The target was a C-type lysozyme inhibitor domain-containing protein from Vibrio nereis.

Target sequence: MNSKWLTVGALASFVVGCAQSQHKTEYLTYHCEAEKSFEVAYFPEKESAILRVSGQPYPLIQVPSGSGARYILDDKTTAENAITLYTKGNEARLELEQSVYKNCKTD

Starting nanobody, numbered sequentially along the chain: QVQLQESGGGLVQAGGSLRLSCAVSGITVSDALMYWYRQAPGKQRELVAIILSSGRTFYADSAKGRFTISRDNTKNTVYLQMDNLKPEDTAVYYCNASRRLRQYWGQGTQVTVSS

All structures and binding outcomes described here were predicted by computer, not measured.

## Mutant 1: CDR3

The mutations p.Leu101Ser/p.Arg102Asp/p.Gln103Asp altered the binder's CDR3. Leu101 had packed against target Tyr58 and Leu96, Gln103 had hydrogen-bonded to target Gln56 and Tyr58, and Arg102 had no lasting contact. Predicted affinity fell, so the starting sequence remained the working design. Ser101 made a backbone hydrogen bond to target Glu97, Asp103 only grazed Gln56, and binder Arg99 lost its salt bridge to target Glu80. Lost hydrophobic packing and added negative charge near acidic target residues may both have contributed.

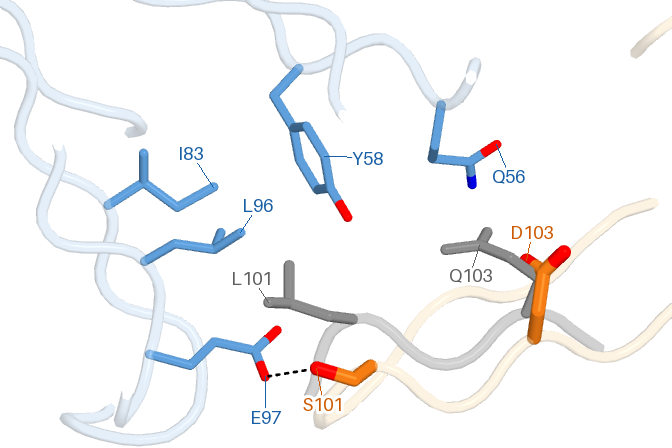
Mutations p.Leu101Ser/p.Gln103Asp near target Gln56, Tyr58, Leu96 and Glu97, with old side chains gray, new ones orange and target residues blue. The close-ups each come from a single predicted structure, whose polar contacts are dashed; the discussion ignores those that don't recur across predictions.

## Mutant 2: CDR2 and CDR3

Before p.Ile50Val/p.Asn96Ser/p.Arg99Asn, binder Ile50 rested on target Pro59, Asn96 hydrogen-bonded to target Gln56, and Arg99 paired with target Glu80. The combination was predicted to destabilize the complex severely and was dropped. No reliable binding orientation emerged, leaving the individual effects unknown.

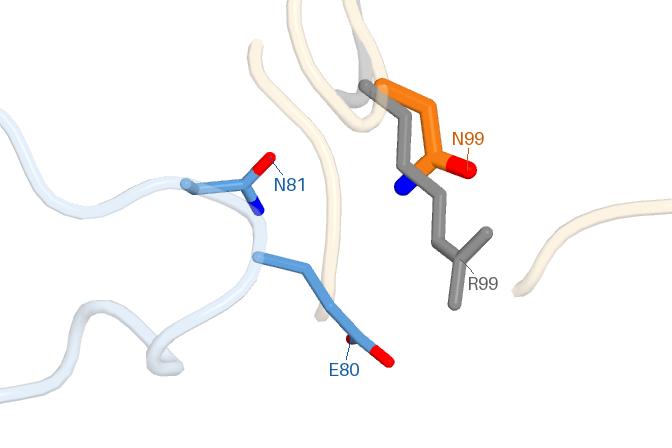
Mutation p.Arg99Asn, overlaid on the earlier pose, near target Glu80 and Asn81.

## Mutant 3: All three CDRs

In p.Tyr35Gly/p.Ser54Ala/p.Arg100Ser, the binder gave up Tyr35, which packed against target Gln56 and Pro57 and bonded to the Pro57 backbone. Ser54 had hydrogen-bonded to target Asp74, and Arg100 had formed a salt bridge with target Glu80. This was a far poorer predicted binder and was discarded. It could not be placed confidently on the target; removing an aromatic ring along with polar partners plausibly left too little support.

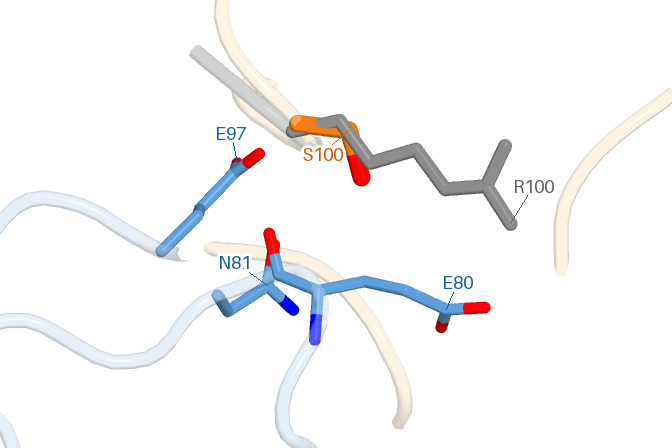
Mutation p.Arg100Ser, superimposed on the earlier pose, near target Glu80, Asn81 and Glu97.

## Mutant 4: CDR1 and CDR3

The set p.Leu33Pro/p.Tyr35Arg/p.Arg100Lys replaced binder Leu33, which lay against target Tyr58 and Leu73, along with the Tyr35 and Arg100 just described. Predicted affinity fell sharply, and the working design stood. The nanobody bound in a different orientation, with Pro33 against target Pro59 and Asp74 and the Lys100 backbone bonded to Asp75. Arg35 kept the bond to the Pro57 backbone, suggesting that this bond alone could not hold the original arrangement.

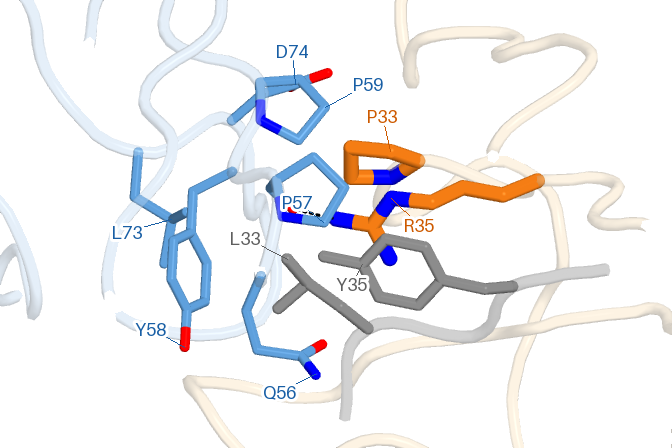
Mutations p.Leu33Pro/p.Tyr35Arg beside target Gln56 to Pro59, Leu73 and Asp74.

## Mutant 5: Position 96

Alone, p.Asn96Ser shortened the CDR3 side chain that hydrogen-bonded to target Gln56. It was predicted to be damaging and was not kept. Ser96 made no persistent contact, the nanobody shifted, and binder Tyr35 and Tyr37 also lost contacts with Gln56, although others formed elsewhere. Serine was probably too short to support this polar network.

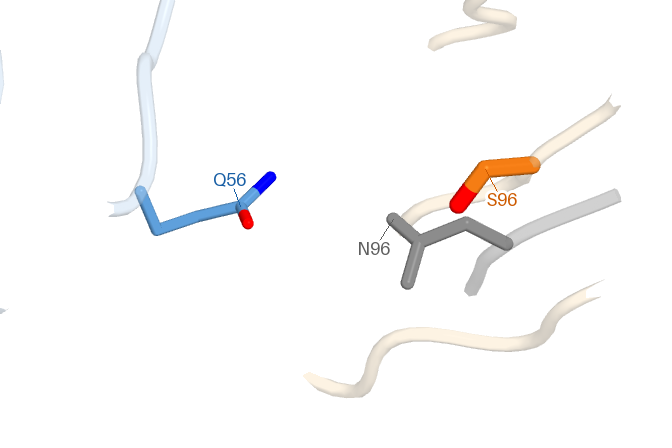
Mutation p.Asn96Ser beside target Gln56.

## Mutant 6: Position 101

The mutation p.Leu101Phe put an aromatic ring where leucine had touched target Tyr58 and Leu96. Predicted affinity rose, and this mutant became the working design. Phe101 kept those partners and also reached target Asn81, Ile83 and Glu97. The larger ring probably covered this partly hydrophobic patch more fully.

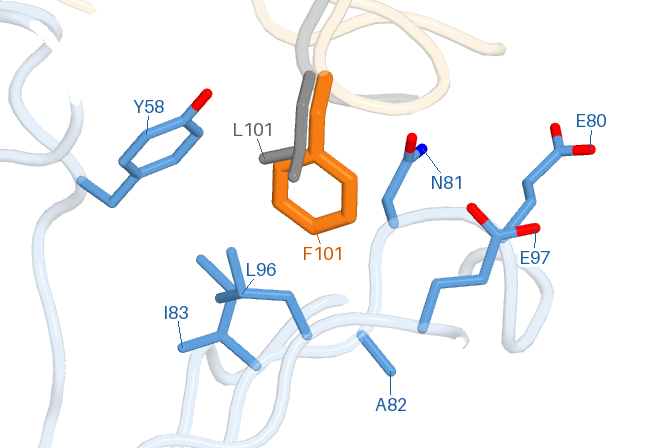
Mutation p.Leu101Phe among target Tyr58, Asn81, Ile83, Leu96 and Glu97.

## Mutant 7: CDR1 and CDR3

Next came p.Asp31Ile/p.Ser98Asp. The backbone of binder Asp31 had bonded to target Asn81, and Ser98 had bonded to target Tyr58. The pair was predicted to stabilize the complex, and both mutations joined the working design. Ile31 only brushed the target, whereas Asp98 hydrogen-bonded to Gln56, Tyr58 and Asn81, while binder Gln103 lost its bond to Gln56. A carboxylate suits such neutral hydrogen-bond donors, but neither mutation was tested alone.

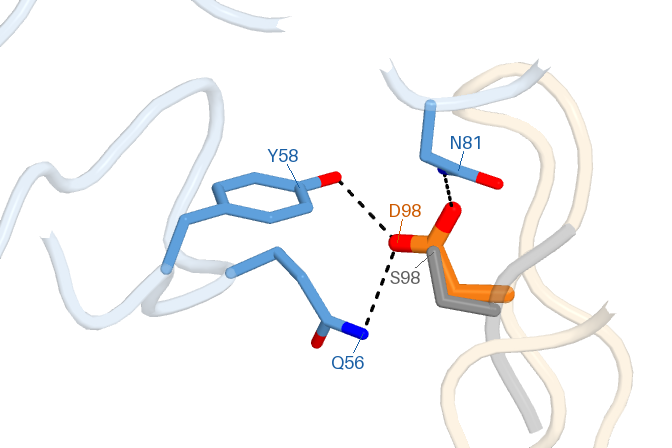
Mutation p.Ser98Asp with target Gln56, Tyr58 and Asn81.

## Mutant 8: CDR2 and CDR3

The mutations p.Arg56Gln/p.Asn96Arg/p.Asp98Thr changed binder Arg56, which skimmed target Pro59, Ile61 and Asp74, and two partners of target Gln56, Asn96 and Asp98. They were predicted to be highly damaging and were abandoned. No dependable pose was found. A bulky arginine and the loss of the carboxylate may have disrupted the network around target Gln56.

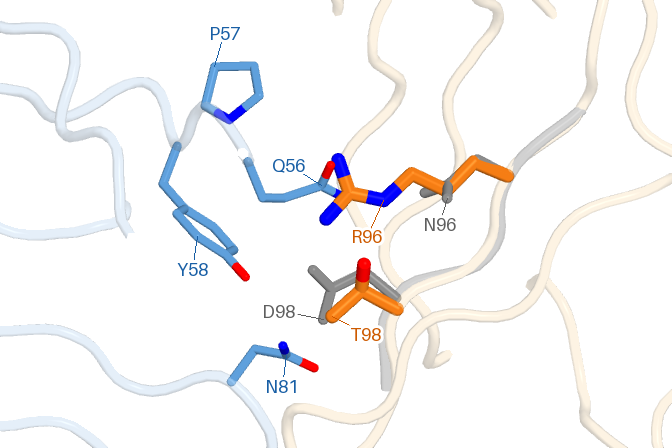
Mutations p.Asn96Arg/p.Asp98Thr, overlaid on the earlier pose, near target Gln56, Pro57, Tyr58 and Asn81.

## Mutant 9: Positions 52 and 99

Before p.Leu52Val/p.Arg99Tyr, binder Leu52 packed against target Pro59 and Leu73, and Arg99 paired with target Glu80. The mutant was a poorer predicted binder and was set aside. Val52 retained Pro59 but not Leu73, while Tyr99 lay against Glu80 without a charge to pair with it. Either change could have been responsible.

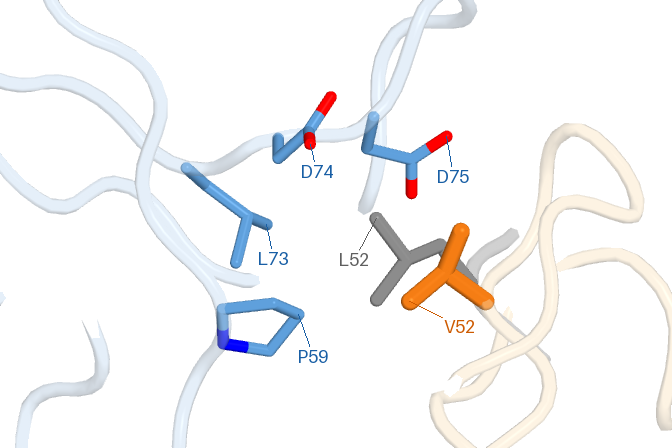
Mutation p.Leu52Val near target Pro59, Leu73, Asp74 and Asp75.

## Mutant 10: All three CDRs

The set p.Tyr35Phe/p.Arg56Ile/p.Arg100Lys removed the binder hydroxyl bonded to target Pro57, the arginine grazing target Asp74, and the arginine paired with target Glu80. Predicted affinity declined, leaving the working design unchanged. Phe35 kept its packing without the hydrogen bond, Ile56 touched Asp74, and Lys100 contacted Glu80 without a salt bridge. The lost polar interactions may have mattered, though their effects could not be separated.

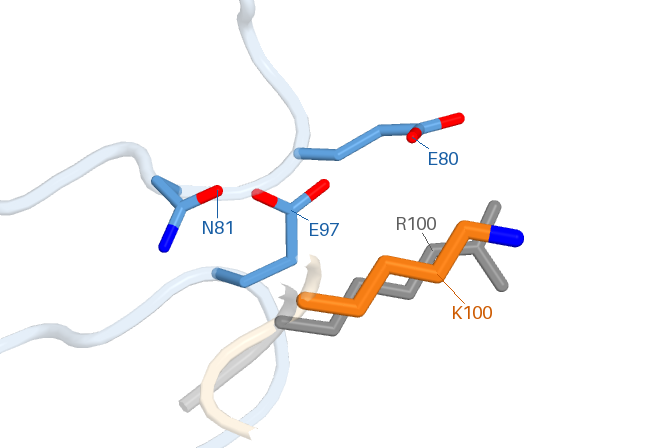
Mutation p.Arg100Lys near target Glu80, Asn81 and Glu97.

## Mutant 11: Position 99

With p.Arg99Lys, another basic residue replaced the CDR3 arginine paired with target Glu80. The change was predicted to be tolerated but brought no gain and was not adopted. Lys99 packed against Glu80 without the salt bridge, suggesting that this pairing contributed little.

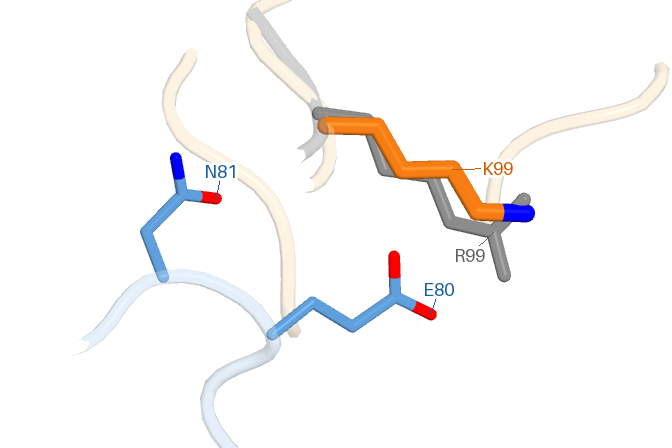
Mutation p.Arg99Lys beside target Glu80 and Asn81.

## Mutant 12: Position 100

The mutation p.Arg100Asn removed the neighboring salt bridge to target Glu80, at a position whose backbone bonded to target Asn81. Predicted affinity was essentially unchanged, and arginine was retained. Asn100 preserved the backbone bond, so the long, charged side chain appeared dispensable.

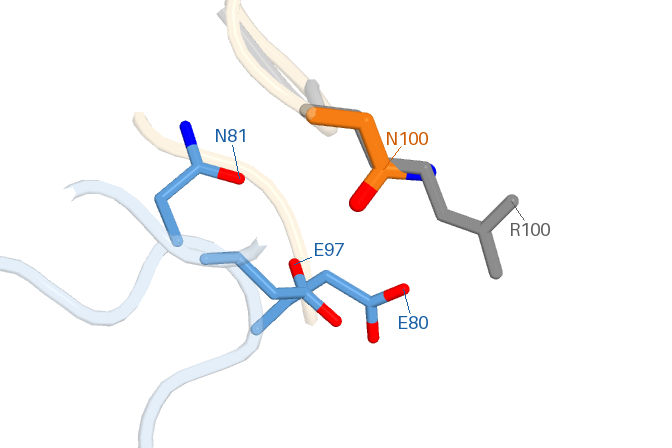
Mutation p.Arg100Asn near target Glu80, Asn81 and Glu97.

## Mutant 13: Position 53

In CDR2, p.Ser53Asn enlarged a residue that hydrogen-bonded to target Asp75. It was predicted to be neutral and was not carried forward. Asn53 made only glancing contacts with target Thr77, Thr78 and Asn81, but binder Ser54 gained a bond to target Asp74, perhaps compensating.

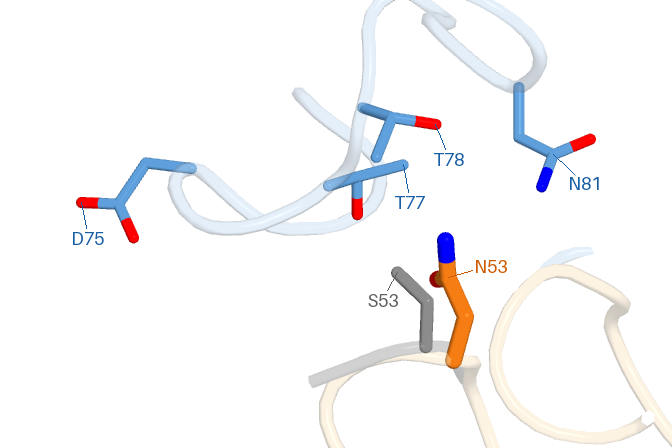
Mutation p.Ser53Asn near target Asp75, Thr77, Thr78 and Asn81.

## Mutant 14: Position 56

The mutation p.Arg56Phe replaced the CDR2 arginine that lightly touched target Pro59, Ile61 and Asp74. It was predicted to destabilize the complex and was dropped. Phe56 found no consistent partner. Such faint contacts hardly explained the loss, though arginine's charge may have helped near acidic Asp74.

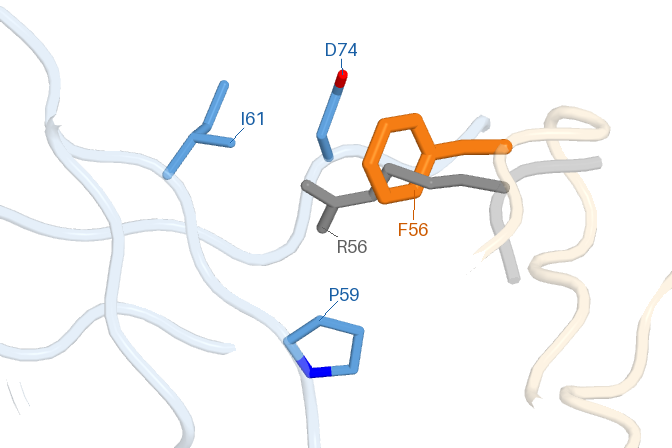
Mutation p.Arg56Phe near target Pro59, Ile61 and Asp74.

## Mutant 15: Position 56

With p.Arg56Gln, the same lightly engaged arginine became polar but uncharged. Predicted affinity again fell, and Arg56 stayed. The new glutamine only grazed target Asp74, and binder Ser54 lost its packing against target Asp75. Since neither neutral replacement matched arginine, positive charge may have mattered here.

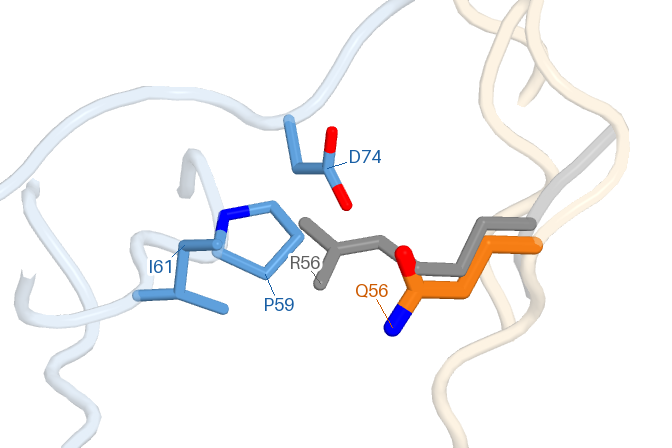
Mutation p.Arg56Gln near target Pro59, Ile61 and Asp74.

## Mutant 16: CDR1 and CDR2

The mutations p.Leu33Val/p.Leu52Thr/p.Ser53Ala made three binder side chains smaller. Leu33 had packed against target Tyr58, Leu73 and Asn81, Leu52 against target Pro59 and Leu73, and Ser53 had bonded to target Asp75. The set was predicted to be advantageous and became the working design.

The nanobody shifted, with Val33 against target Pro59 and Asp75 and Thr52 hydrogen-bonded to Asp74. Backbone-to-backbone bonds joined binder Ala53 to target Asp74, and binder Ile31 to target Lys76 and Thr77, although Asp98 lost its bond to Gln56. Smaller side chains probably let the backbones approach each other, but no single mutation could be credited.

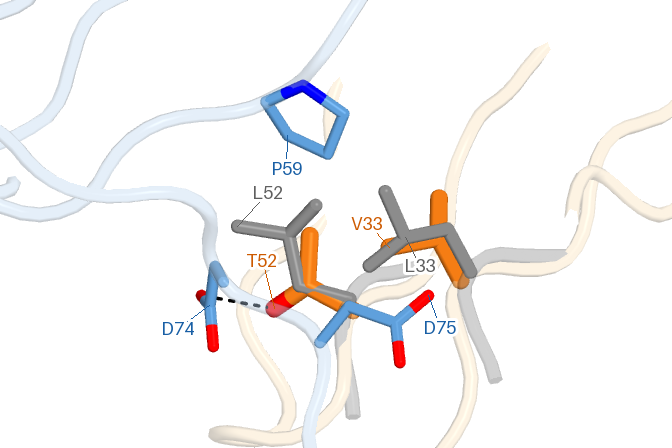
Mutations p.Leu33Val/p.Leu52Thr, with the old binder overlaid on the new pose, near target Pro59, Asp74 and Asp75.

## What the predictions favor

Mutant 16, carrying p.Asp31Ile/p.Leu33Val/p.Leu52Thr/p.Ser53Ala/p.Ser98Asp/p.Leu101Phe, was the best overall. It was a far better predicted binder than the starting nanobody, with a confidently modelled interface.

Final sequence: QVQLQESGGGLVQAGGSLRLSCAVSGITVSIAVMYWYRQAPGKQRELVAIITASGRTFYADSAKGRFTISRDNTKNTVYLQMDNLKPEDTAVYYCNADRRFRQYWGQGTQVTVSS

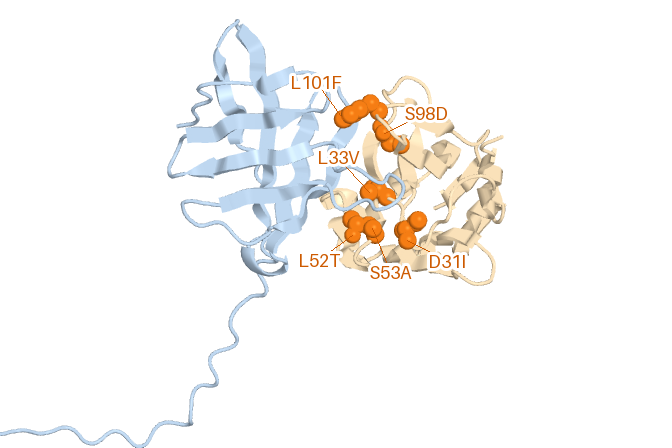
The final complex, with the target pale blue, the binder pale orange and side chains that differ from the start as orange spheres.

The predictions favored a binder that covered the target strand from Gln56 to Pro59. Binder Tyr37, Asn96, Asp98 and Gln103 supplied hydrogen bonds to target Gln56 and Tyr58, while Tyr35, Leu47 and Ile50 packed against target Pro57. An aromatic ring at binder position 101 suited the patch around target Tyr58 and Ile83.

Against the target loop from Asp74 to Thr77, the models favored compact residues at binder positions 33, 52 and 53, taken together, with a hydroxyl at 52 and close backbone pairing. Arginine was preferred at binder position 56, where it finally bonded to the backbone of target Lys46. The individual salt bridges to target Glu80 appeared optional.

The predictions argued against shortening binder Asn96 or replacing Arg56 with a neutral residue. Replacing Tyr35 and making position 101 small and polar also looked unfavorable, although those changes were tested only alongside other mutations.